Client: The target is the lectin MOA-related protein from Dehalococcoides, possibly one domain of it.

Target sequence: MKPLVMTAEEAFSILHKLHVKTIMIDDELLYYLTEEDWLPILKEASANLPQYQPDRFDCDNFSIAVIAHISEKYRLNSCGMARGESPQGYHAWNVILTEHGPKFFEPQTCTLFEFNGGGYSADMVYFG

Starting nanobody, numbered sequentially: EVQLVESGGGLVQPGGSLTLSCAASGSLSSMSATAWYRQAPGKKRELVAGIASNGNKLYMDSVKGRFTISRDNAKNSVYLQMNSLRAEDTAVYYCAAQWFSGYTLKEYWGQGTLVTVSS

Predicted structure:
Amino acid sequence: MKPLVMTAEEAFSILHKLHVKTIMIDDELLYYLTEEDWLPILKEASANLPQYQPDRFDCDNFSIAVIAHISEKYRLNSCGMARGESPQGYHAWNVILTEHGPKFFEPQTCTLFEFNGGGYSADMVYFG
Amino acid sequence: EVQLVESGGGLVQPGGSLTLSCAASGSLSSMSATAWYRQAPGKKRELVAGIASNGNKLYMDSVKGRFTISRDNAKNSVYLQMNSLRAEDTAVYYCAAQWFSGYTLKEYWGQGTLVTVSS
Repeated sequence: MKPLVMTAEEAFSILHKLHVKTIMIDDELLYYLTEEDWLPILKEASANLPQYQPDRFDCDNFSIAVIAHISEKYRLNSCGMARGESPQGYHAWNVILTEHGPKFFEPQTCTLFEFNGGGYSADMVYFG
Repeated sequence: EVQLVESGGGLVQPGGSLTLSCAASGSLSSMSATAWYRQAPGKKRELVAGIASNGNKLYMDSVKGRFTISRDNAKNSVYLQMNSLRAEDTAVYYCAAQWFSGYTLKEYWGQGTLVTVSS
């Protein structure tokens, strides 16, 4: 597969229009994939995640583990952390950039869905 | 091809209990994630409870401690035990399964089962 590229400015504009209050993007260029190309990678990143443990391995840790796997193996910086309101209360999960814009990924269930879908609402997005 | 059929919905008084069942006509392999969603009239569909292939469970905060999701792989079924039901739990409940097969997202939804909580 061959990554797509957008500028941090483009990504910021997209997220701002989606009403994300806090947007942090560390790099000038974001290397991202089509949704189709993301699928095997997201499955792989989730395959060996541990069980949820309050204060020891919670929603933040799930999100961080996915990001680290993708960054380390694929050198992609377009899987980030999202935080915000969700059906589970205030929660952390992942956001990925695709050819159709950002999408949400719930690492605890390995579930991909629309930005602001499933009752999730991001108030913070971070791409490191 | 997988078909999901929900059952167990109905009319119940506040404080009551119901068990929702989701039976699959194909294999719900250990690689699939399954979840219950609900949609009340005029509201967006929202995740109620999910169970990952590795057994991790995820619950909507307002149902935590009242609802329990479980999976029986031998029966190709997922269950939602709903206790201490409240009026705000009134919705159509949908069973869904999603997993990634190579470069393809496999996603299946049932047609829904109505739960009405009314005094």

Consultant: All structures and binding outcomes here are predictions, with no measurements behind them.

Client: What does Asn54His + Gln98Ser do to the nanobody?

Consultant: Predicted affinity is far lower than for the start. Binder Asn54 in CDR2 hydrogen-bonds through its backbone to target Gln51, and Gln98 in CDR3 bonds to the backbone of target Leu112. Serine may be too short for that, but the variant cannot be placed reliably.

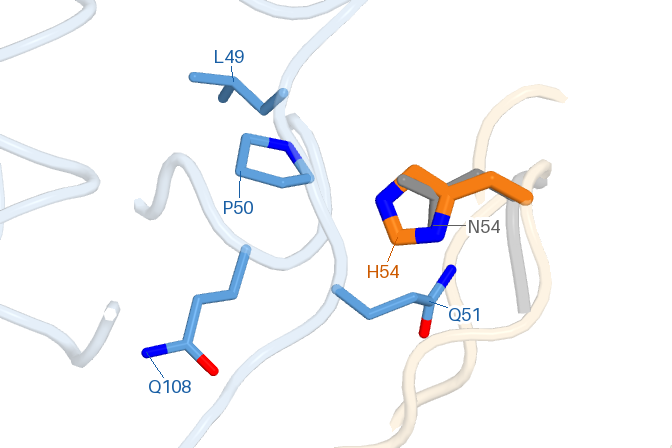
Asn54His overlaid on the starting pose, with the old side chain gray, the new orange, and target Leu49, Pro50, Gln51 and Gln108 blue. Each close-up shows one of several predicted models, with close polar atoms joined by dashes; a bond that most other predictions lack is treated as absent in the text.

Client: And Asn56Ile + Trp99Asp + Tyr103Arg + Leu105Tyr?

Consultant: This is predicted to weaken binding greatly. Binder Asn56 in CDR2 hydrogen-bonds to the backbone of target Pro50 and Tyr52, which isoleucine's side chain cannot do. With four mutations and no dependable pose, the cause stays open.

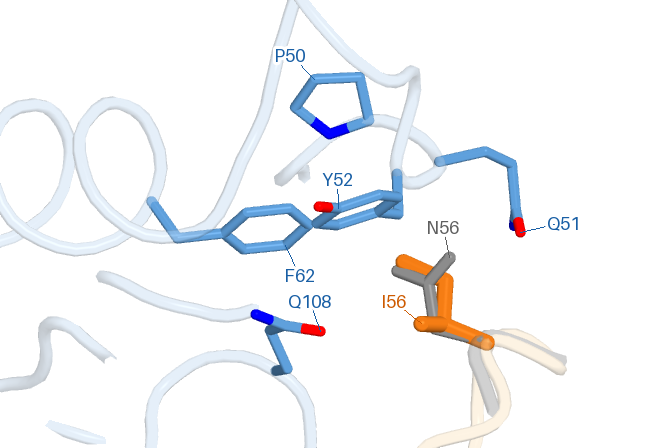
Asn56Ile overlaid on the starting pose, near target Pro50, Gln51 and Tyr52.

Client: What about Phe100His + Thr104Val in CDR3?

Consultant: It is expected to be a weaker binder. Binder Phe100 nestles among target Leu39, Lys43, Phe105, Cys110 and Leu112. Polar histidine probably suits this largely hydrophobic patch less well, though its placement is uncertain.

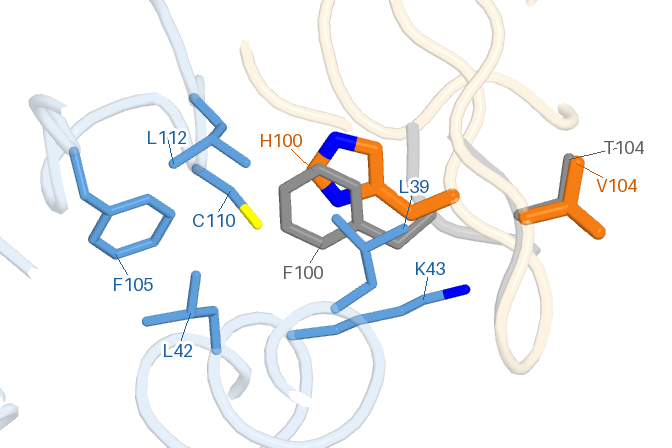
Phe100His + Thr104Val beside target Leu39, Phe105 and Leu112.

Client: How does Asn56Glu fare alone?

Consultant: It is predicted to impair binding severely, so the start remains the best design so far. No trustworthy pose emerges, but glutamate's charged side chain cannot donate hydrogen bonds as asparagine's can, which may matter beside the backbone of target Pro50 and Tyr52.

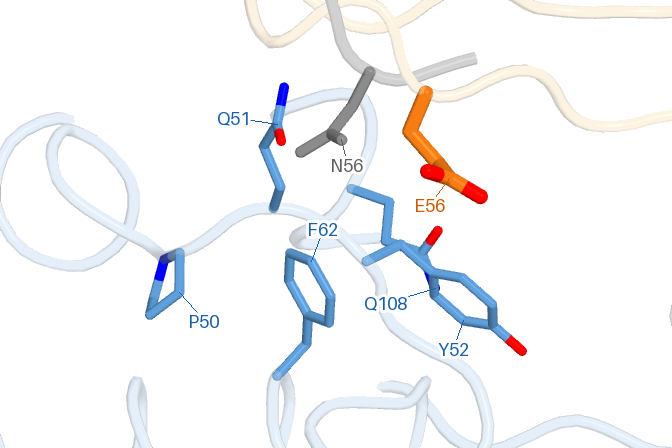
Asn56Glu near target Pro50, Tyr52 and Phe62.

Client: And Asn56Met + Leu58Asn?

Consultant: Predicted affinity is much lower, and the binding geometry is unresolved. Methionine lacks the amide at binder position 56, while asparagine may not reproduce the packing of Leu58 against target Gln88, Glu106 and Thr109.

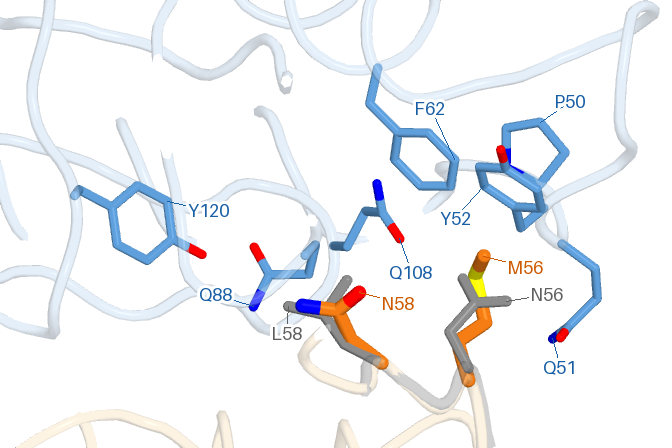
Asn56Met + Leu58Asn overlaid on the starting pose, near target Tyr52 and Gln88.

Client: What happens with Ser32Asn in CDR1?

Consultant: It is predicted to strengthen binding and becomes the best design so far. Serine has no consistent target contact, whereas asparagine rests against target Cys110 and hydrogen-bonds to its backbone, presumably thanks to its longer reach. Elsewhere, binder Leu105 gains contact with target Leu112, and binder Asn56 loses its bond to target Pro50.

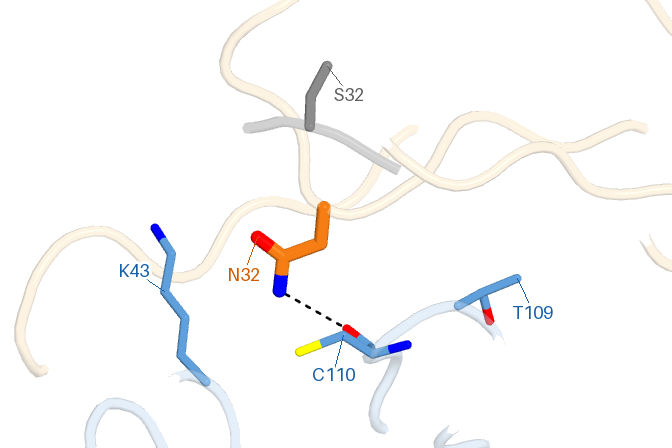
Ser32Asn beside target Lys43, Thr109 and Cys110.

Client: The next step is Tyr59Phe + Trp99Tyr + Tyr103Arg + Thr104Asn. How does it compare?

Consultant: Predicted affinity is higher, and all four carry forward. Binder Tyr103 lies against target Glu36, Asp37 and Pro40; arginine occupies the same acidic spot and adds a salt bridge to Asp37. The other three positions only graze the target, so charge pairing is a plausible but unisolated cause.

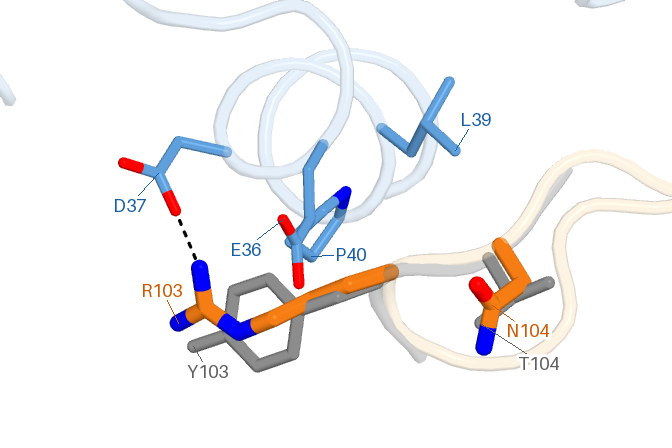
Tyr103Arg + Thr104Asn near target Glu36, Asp37, Leu39 and Pro40.

Client: What of Asn54Thr + Asn56Ser + Leu58Asn + Gln98Tyr?

Consultant: It is expected to be a far weaker binder. These mutations replace the binder's partners for target Gln51, Glu106, Gln108, Thr109, Thr111 and Leu112 all at once. Without a credible pose, none can be singled out.

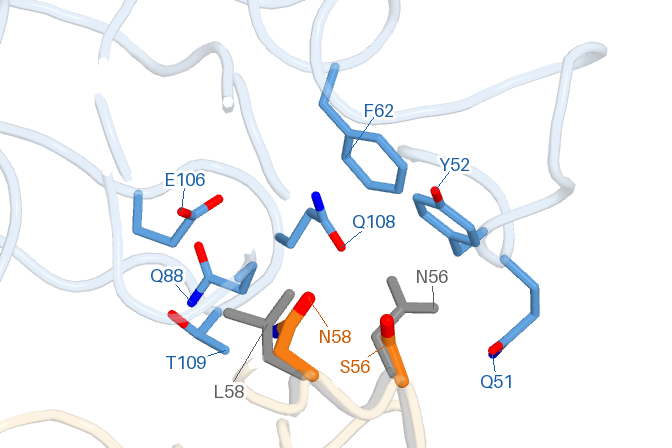
Leu58Asn + Asn56Ser overlaid on the earlier pose, near target Gln51, Glu106 and Gln108.

Client: And Asn56Gln + Phe59Gln?

Consultant: The pair is predicted to improve binding and is kept. Binder Asn56 leans on target Gln51, whereas Gln56 hydrogen-bonds to the backbone of target Tyr52 and reaches target Phe62. The same amide on a longer arm may fit better. Binder position 59 stays peripheral but could contribute. Elsewhere, binder Leu47 gains a backbone bond to target Gly118, while binder Asn54 loses its bond to target Gln51.

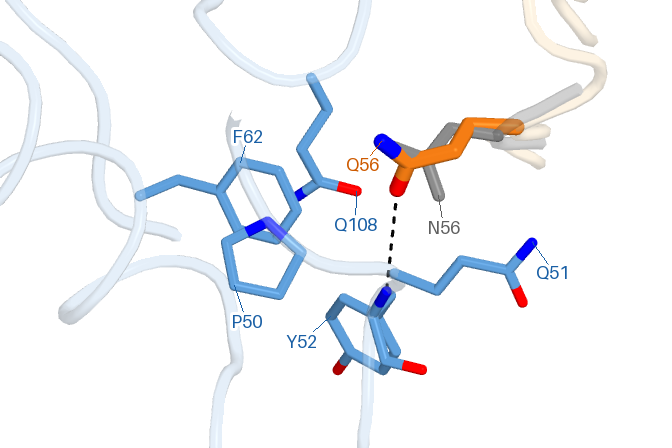
Asn56Gln among target Gln51, Tyr52 and Phe62.

Client: How about Lys57Ala + Leu58Asn?

Consultant: That is predicted to diminish binding sharply, leaving no convincing pose. Binder Lys57 only brushes target Gln108, while Leu58 sits against target Glu106, Gln108 and Thr109. Losing leucine's packing may explain part of it.

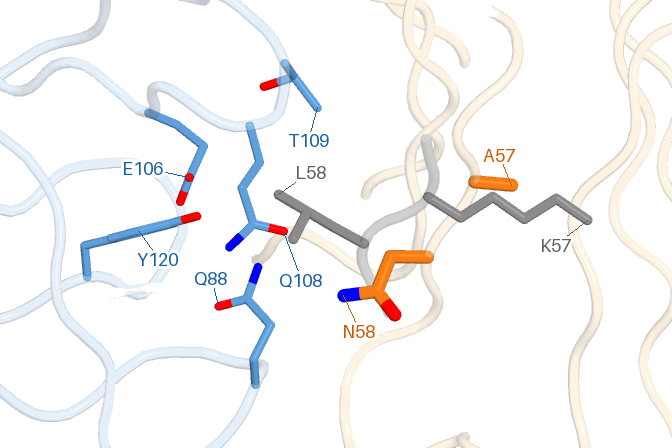
Lys57Ala + Leu58Asn overlaid on the earlier pose, near target Glu106, Gln108 and Thr109.

Client: And Leu58Asn + Gln59Tyr?

Consultant: Predicted affinity is lower. Binder position 58 trades target Glu106, Gln108 and Thr109 for Gln88, while position 59 makes only glancing contact either way.

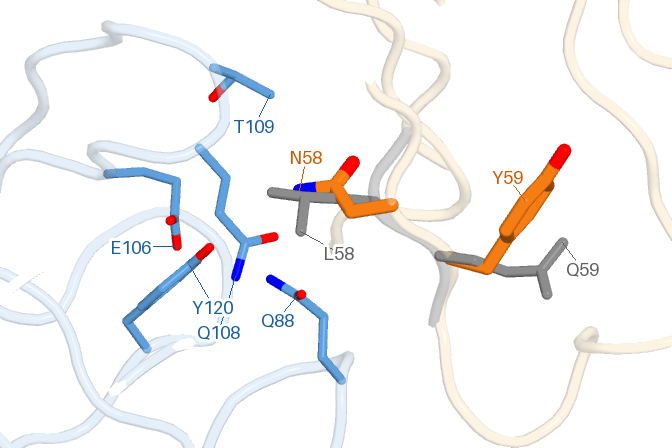
Leu58Asn + Gln59Tyr near target Gln88, Glu106 and Gln108.

Client: What does Leu58Asn do by itself?

Consultant: It is predicted to weaken binding. The same shift toward target Gln88 appears, now attributable to one mutation. Although the target neighbors are polar, leucine probably fits against their carbon atoms better than asparagine does.

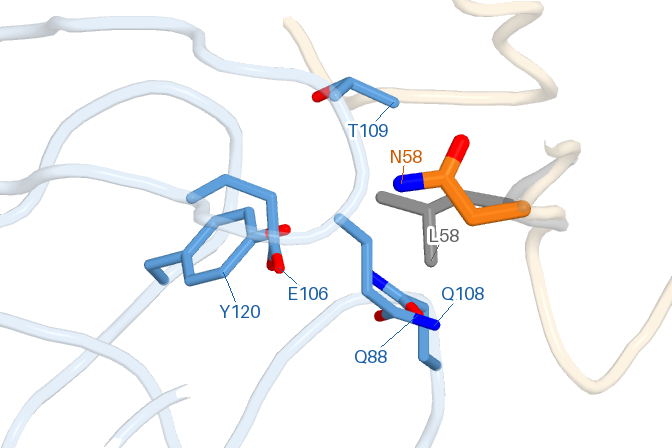
Leu58Asn near target Gln88, Glu106 and Thr109.

Client: What about Gln98Leu + Phe100Thr + Arg103Lys + Asn104Leu?

Consultant: It is expected to be a much weaker binder, with uncertain placement. Leucine lacks the amide of binder Gln98, and threonine probably underfills the patch that binder Phe100 covers. Lysine keeps the charge that pairs with target Glu36 and Asp37, but the individual effects cannot be separated.

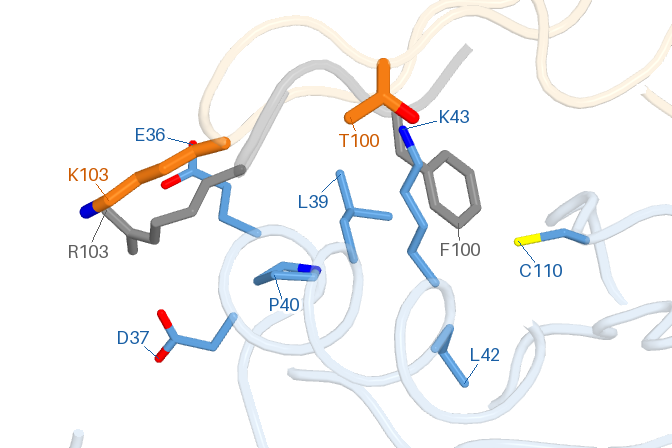
Phe100Thr + Arg103Lys overlaid on the earlier pose, near target Glu36, Asp37, Leu39 and Lys43.

Client: And Ala33Gly + Asn104Leu?

Consultant: This step is predicted to boost binding and gives the best design so far. Binder Ala33 in CDR1 touches target Thr109; glycine instead forms a backbone-to-backbone hydrogen bond with it, perhaps because losing the methyl allows a closer approach. Binder position 104 still only skims target Leu39, though neither mutation is tested alone. Contacts also shift elsewhere: binder framework residues Glu46 and Val48 engage target Pro87 and Gln88, respectively, while binder Leu58 leaves target Thr109.

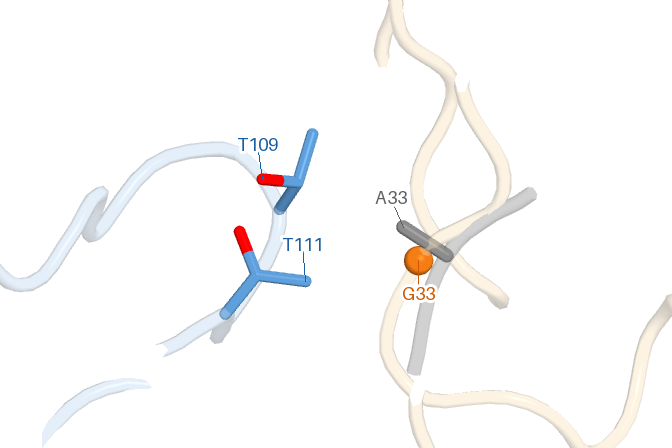
Ala33Gly beside target Thr109 and Thr111.

Client: How does Gln56Asn + Leu104Thr compare?

Consultant: Predicted affinity is far lower. Binder Asn56 bonds to the backbone of target Pro50 and Tyr52, and position 104 remains marginal, so local contacts explain little. However, binder Gly33, Glu46 and Val48 lose their new interactions, suggesting that the whole nanobody sits differently.

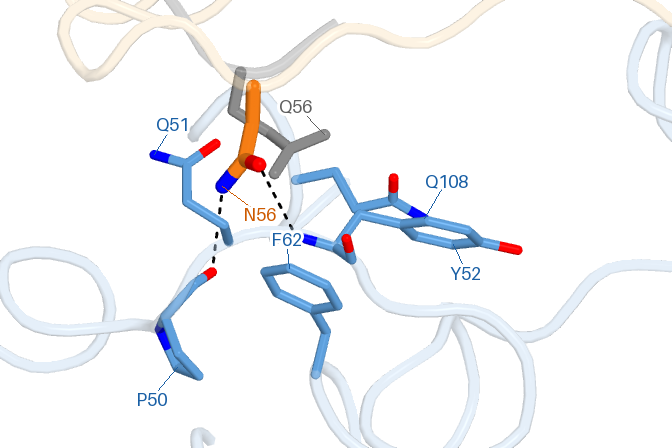
Gln56Asn near target Pro50, Gln51 and Tyr52.

Client: What about Ala52Ser + Leu58Asn?

Consultant: It is predicted to impair binding greatly, and no reliable pose results. Binder Ala52 in CDR2 rests on target Thr109. Adding a hydroxyl there may compound the cost of removing binder Leu58 from target Glu106 and Gln108.

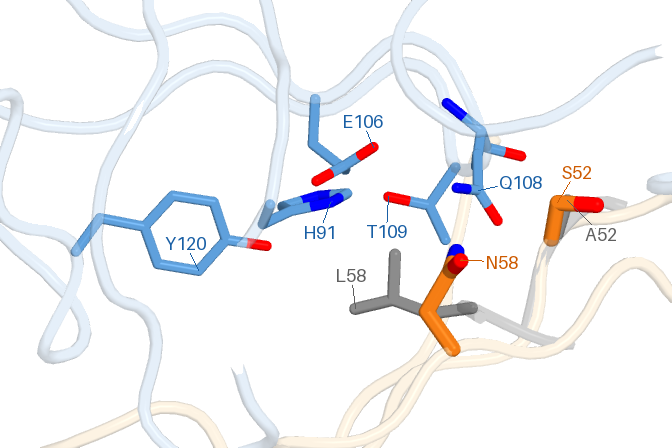
Ala52Ser + Leu58Asn overlaid on the earlier pose, near target Glu106, Gln108 and Thr109.

Client: And Gln56Asn + Gln59Tyr?

Consultant: This is predicted to diminish binding markedly. In the best design so far, binder Gln59 contacts target Tyr52 and bonds through its backbone to target Gln108; tyrosine merely grazes target Gln88. Binder Gly33, Glu46 and Val48 again lose their interactions. Both steps containing Gln56Asn share this pattern, which suggests that the shorter amide changes the seating.

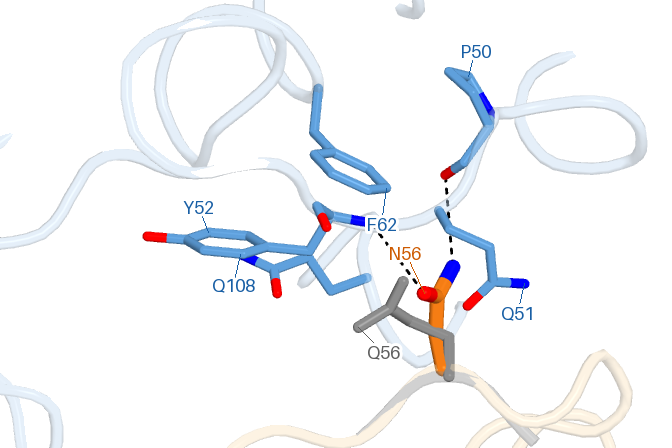
Gln56Asn near target Tyr52, Phe62 and Gln108.

Client: What does Ile51Leu + Ala52Leu do?

Consultant: Predicted affinity is much lower. Binder Ile51 scarcely meets target Thr109, but binder Ala52 lies directly against it, so leucine at 52 may be too bulky. There is no dependable pose to confirm a clash.

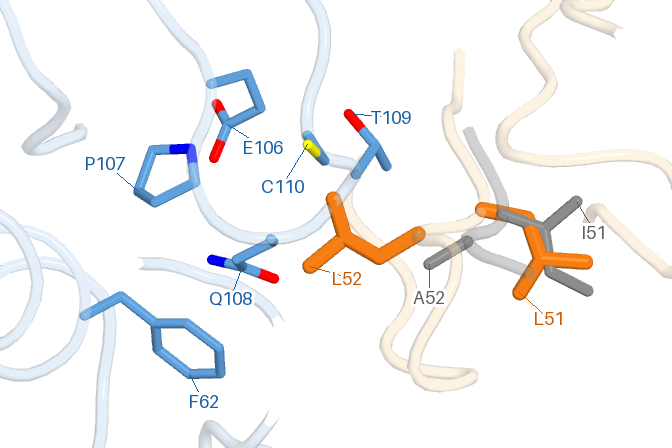
Ile51Leu + Ala52Leu overlaid on the earlier pose, near target Gln108, Thr109 and Cys110.

Client: Which design comes out best overall?

Consultant: The one carrying Ser32Asn + Ala33Gly + Asn56Gln + Tyr59Gln + Trp99Tyr + Tyr103Arg + Thr104Leu, whose predicted affinity is far higher than the start's.

Its sequence: EVQLVESGGGLVQPGGSLTLSCAASGSLSSMNGTAWYRQAPGKKRELVAGIASNGQKLQMDSVKGRFTISRDNAKNSVYLQMNSLRAEDTAVYYCAAQYFSGRLLKEYWGQGTLVTVSS

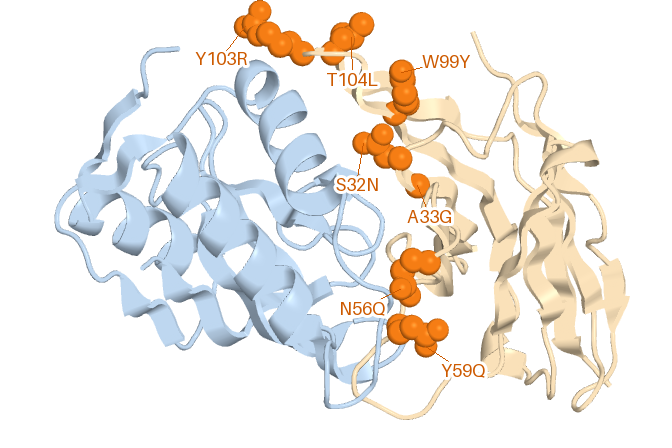
The final complex, with the target pale blue, the binder pale orange and side chains differing from the start as orange spheres.

Client: So what does this target want from a binder?

Consultant: The predictions favor hydrogen bonds to its backbone: binder Asn32 to target Cys110, Gly33 to target Thr109, Gln56 to target Tyr52, and Gln98 to target Leu112. They also favor hydrophobic Phe100 and Leu105 over target Leu39 and Leu112, positive Arg103 beside target Glu36 and Asp37, small Ala52 against target Thr109, and Leu58 against target Glu106 and Gln108. Binder Gln59 and nearby framework residues extend the interface around target Tyr52 and Gln88.

Single mutations support asparagine at binder position 32 and argue against glutamate at 56 or asparagine at 58. Less certainly, because the evidence comes from combinations, the predictions disfavor shortening Gln56, enlarging Ala52, replacing Gln98, or making position 100 small or polar.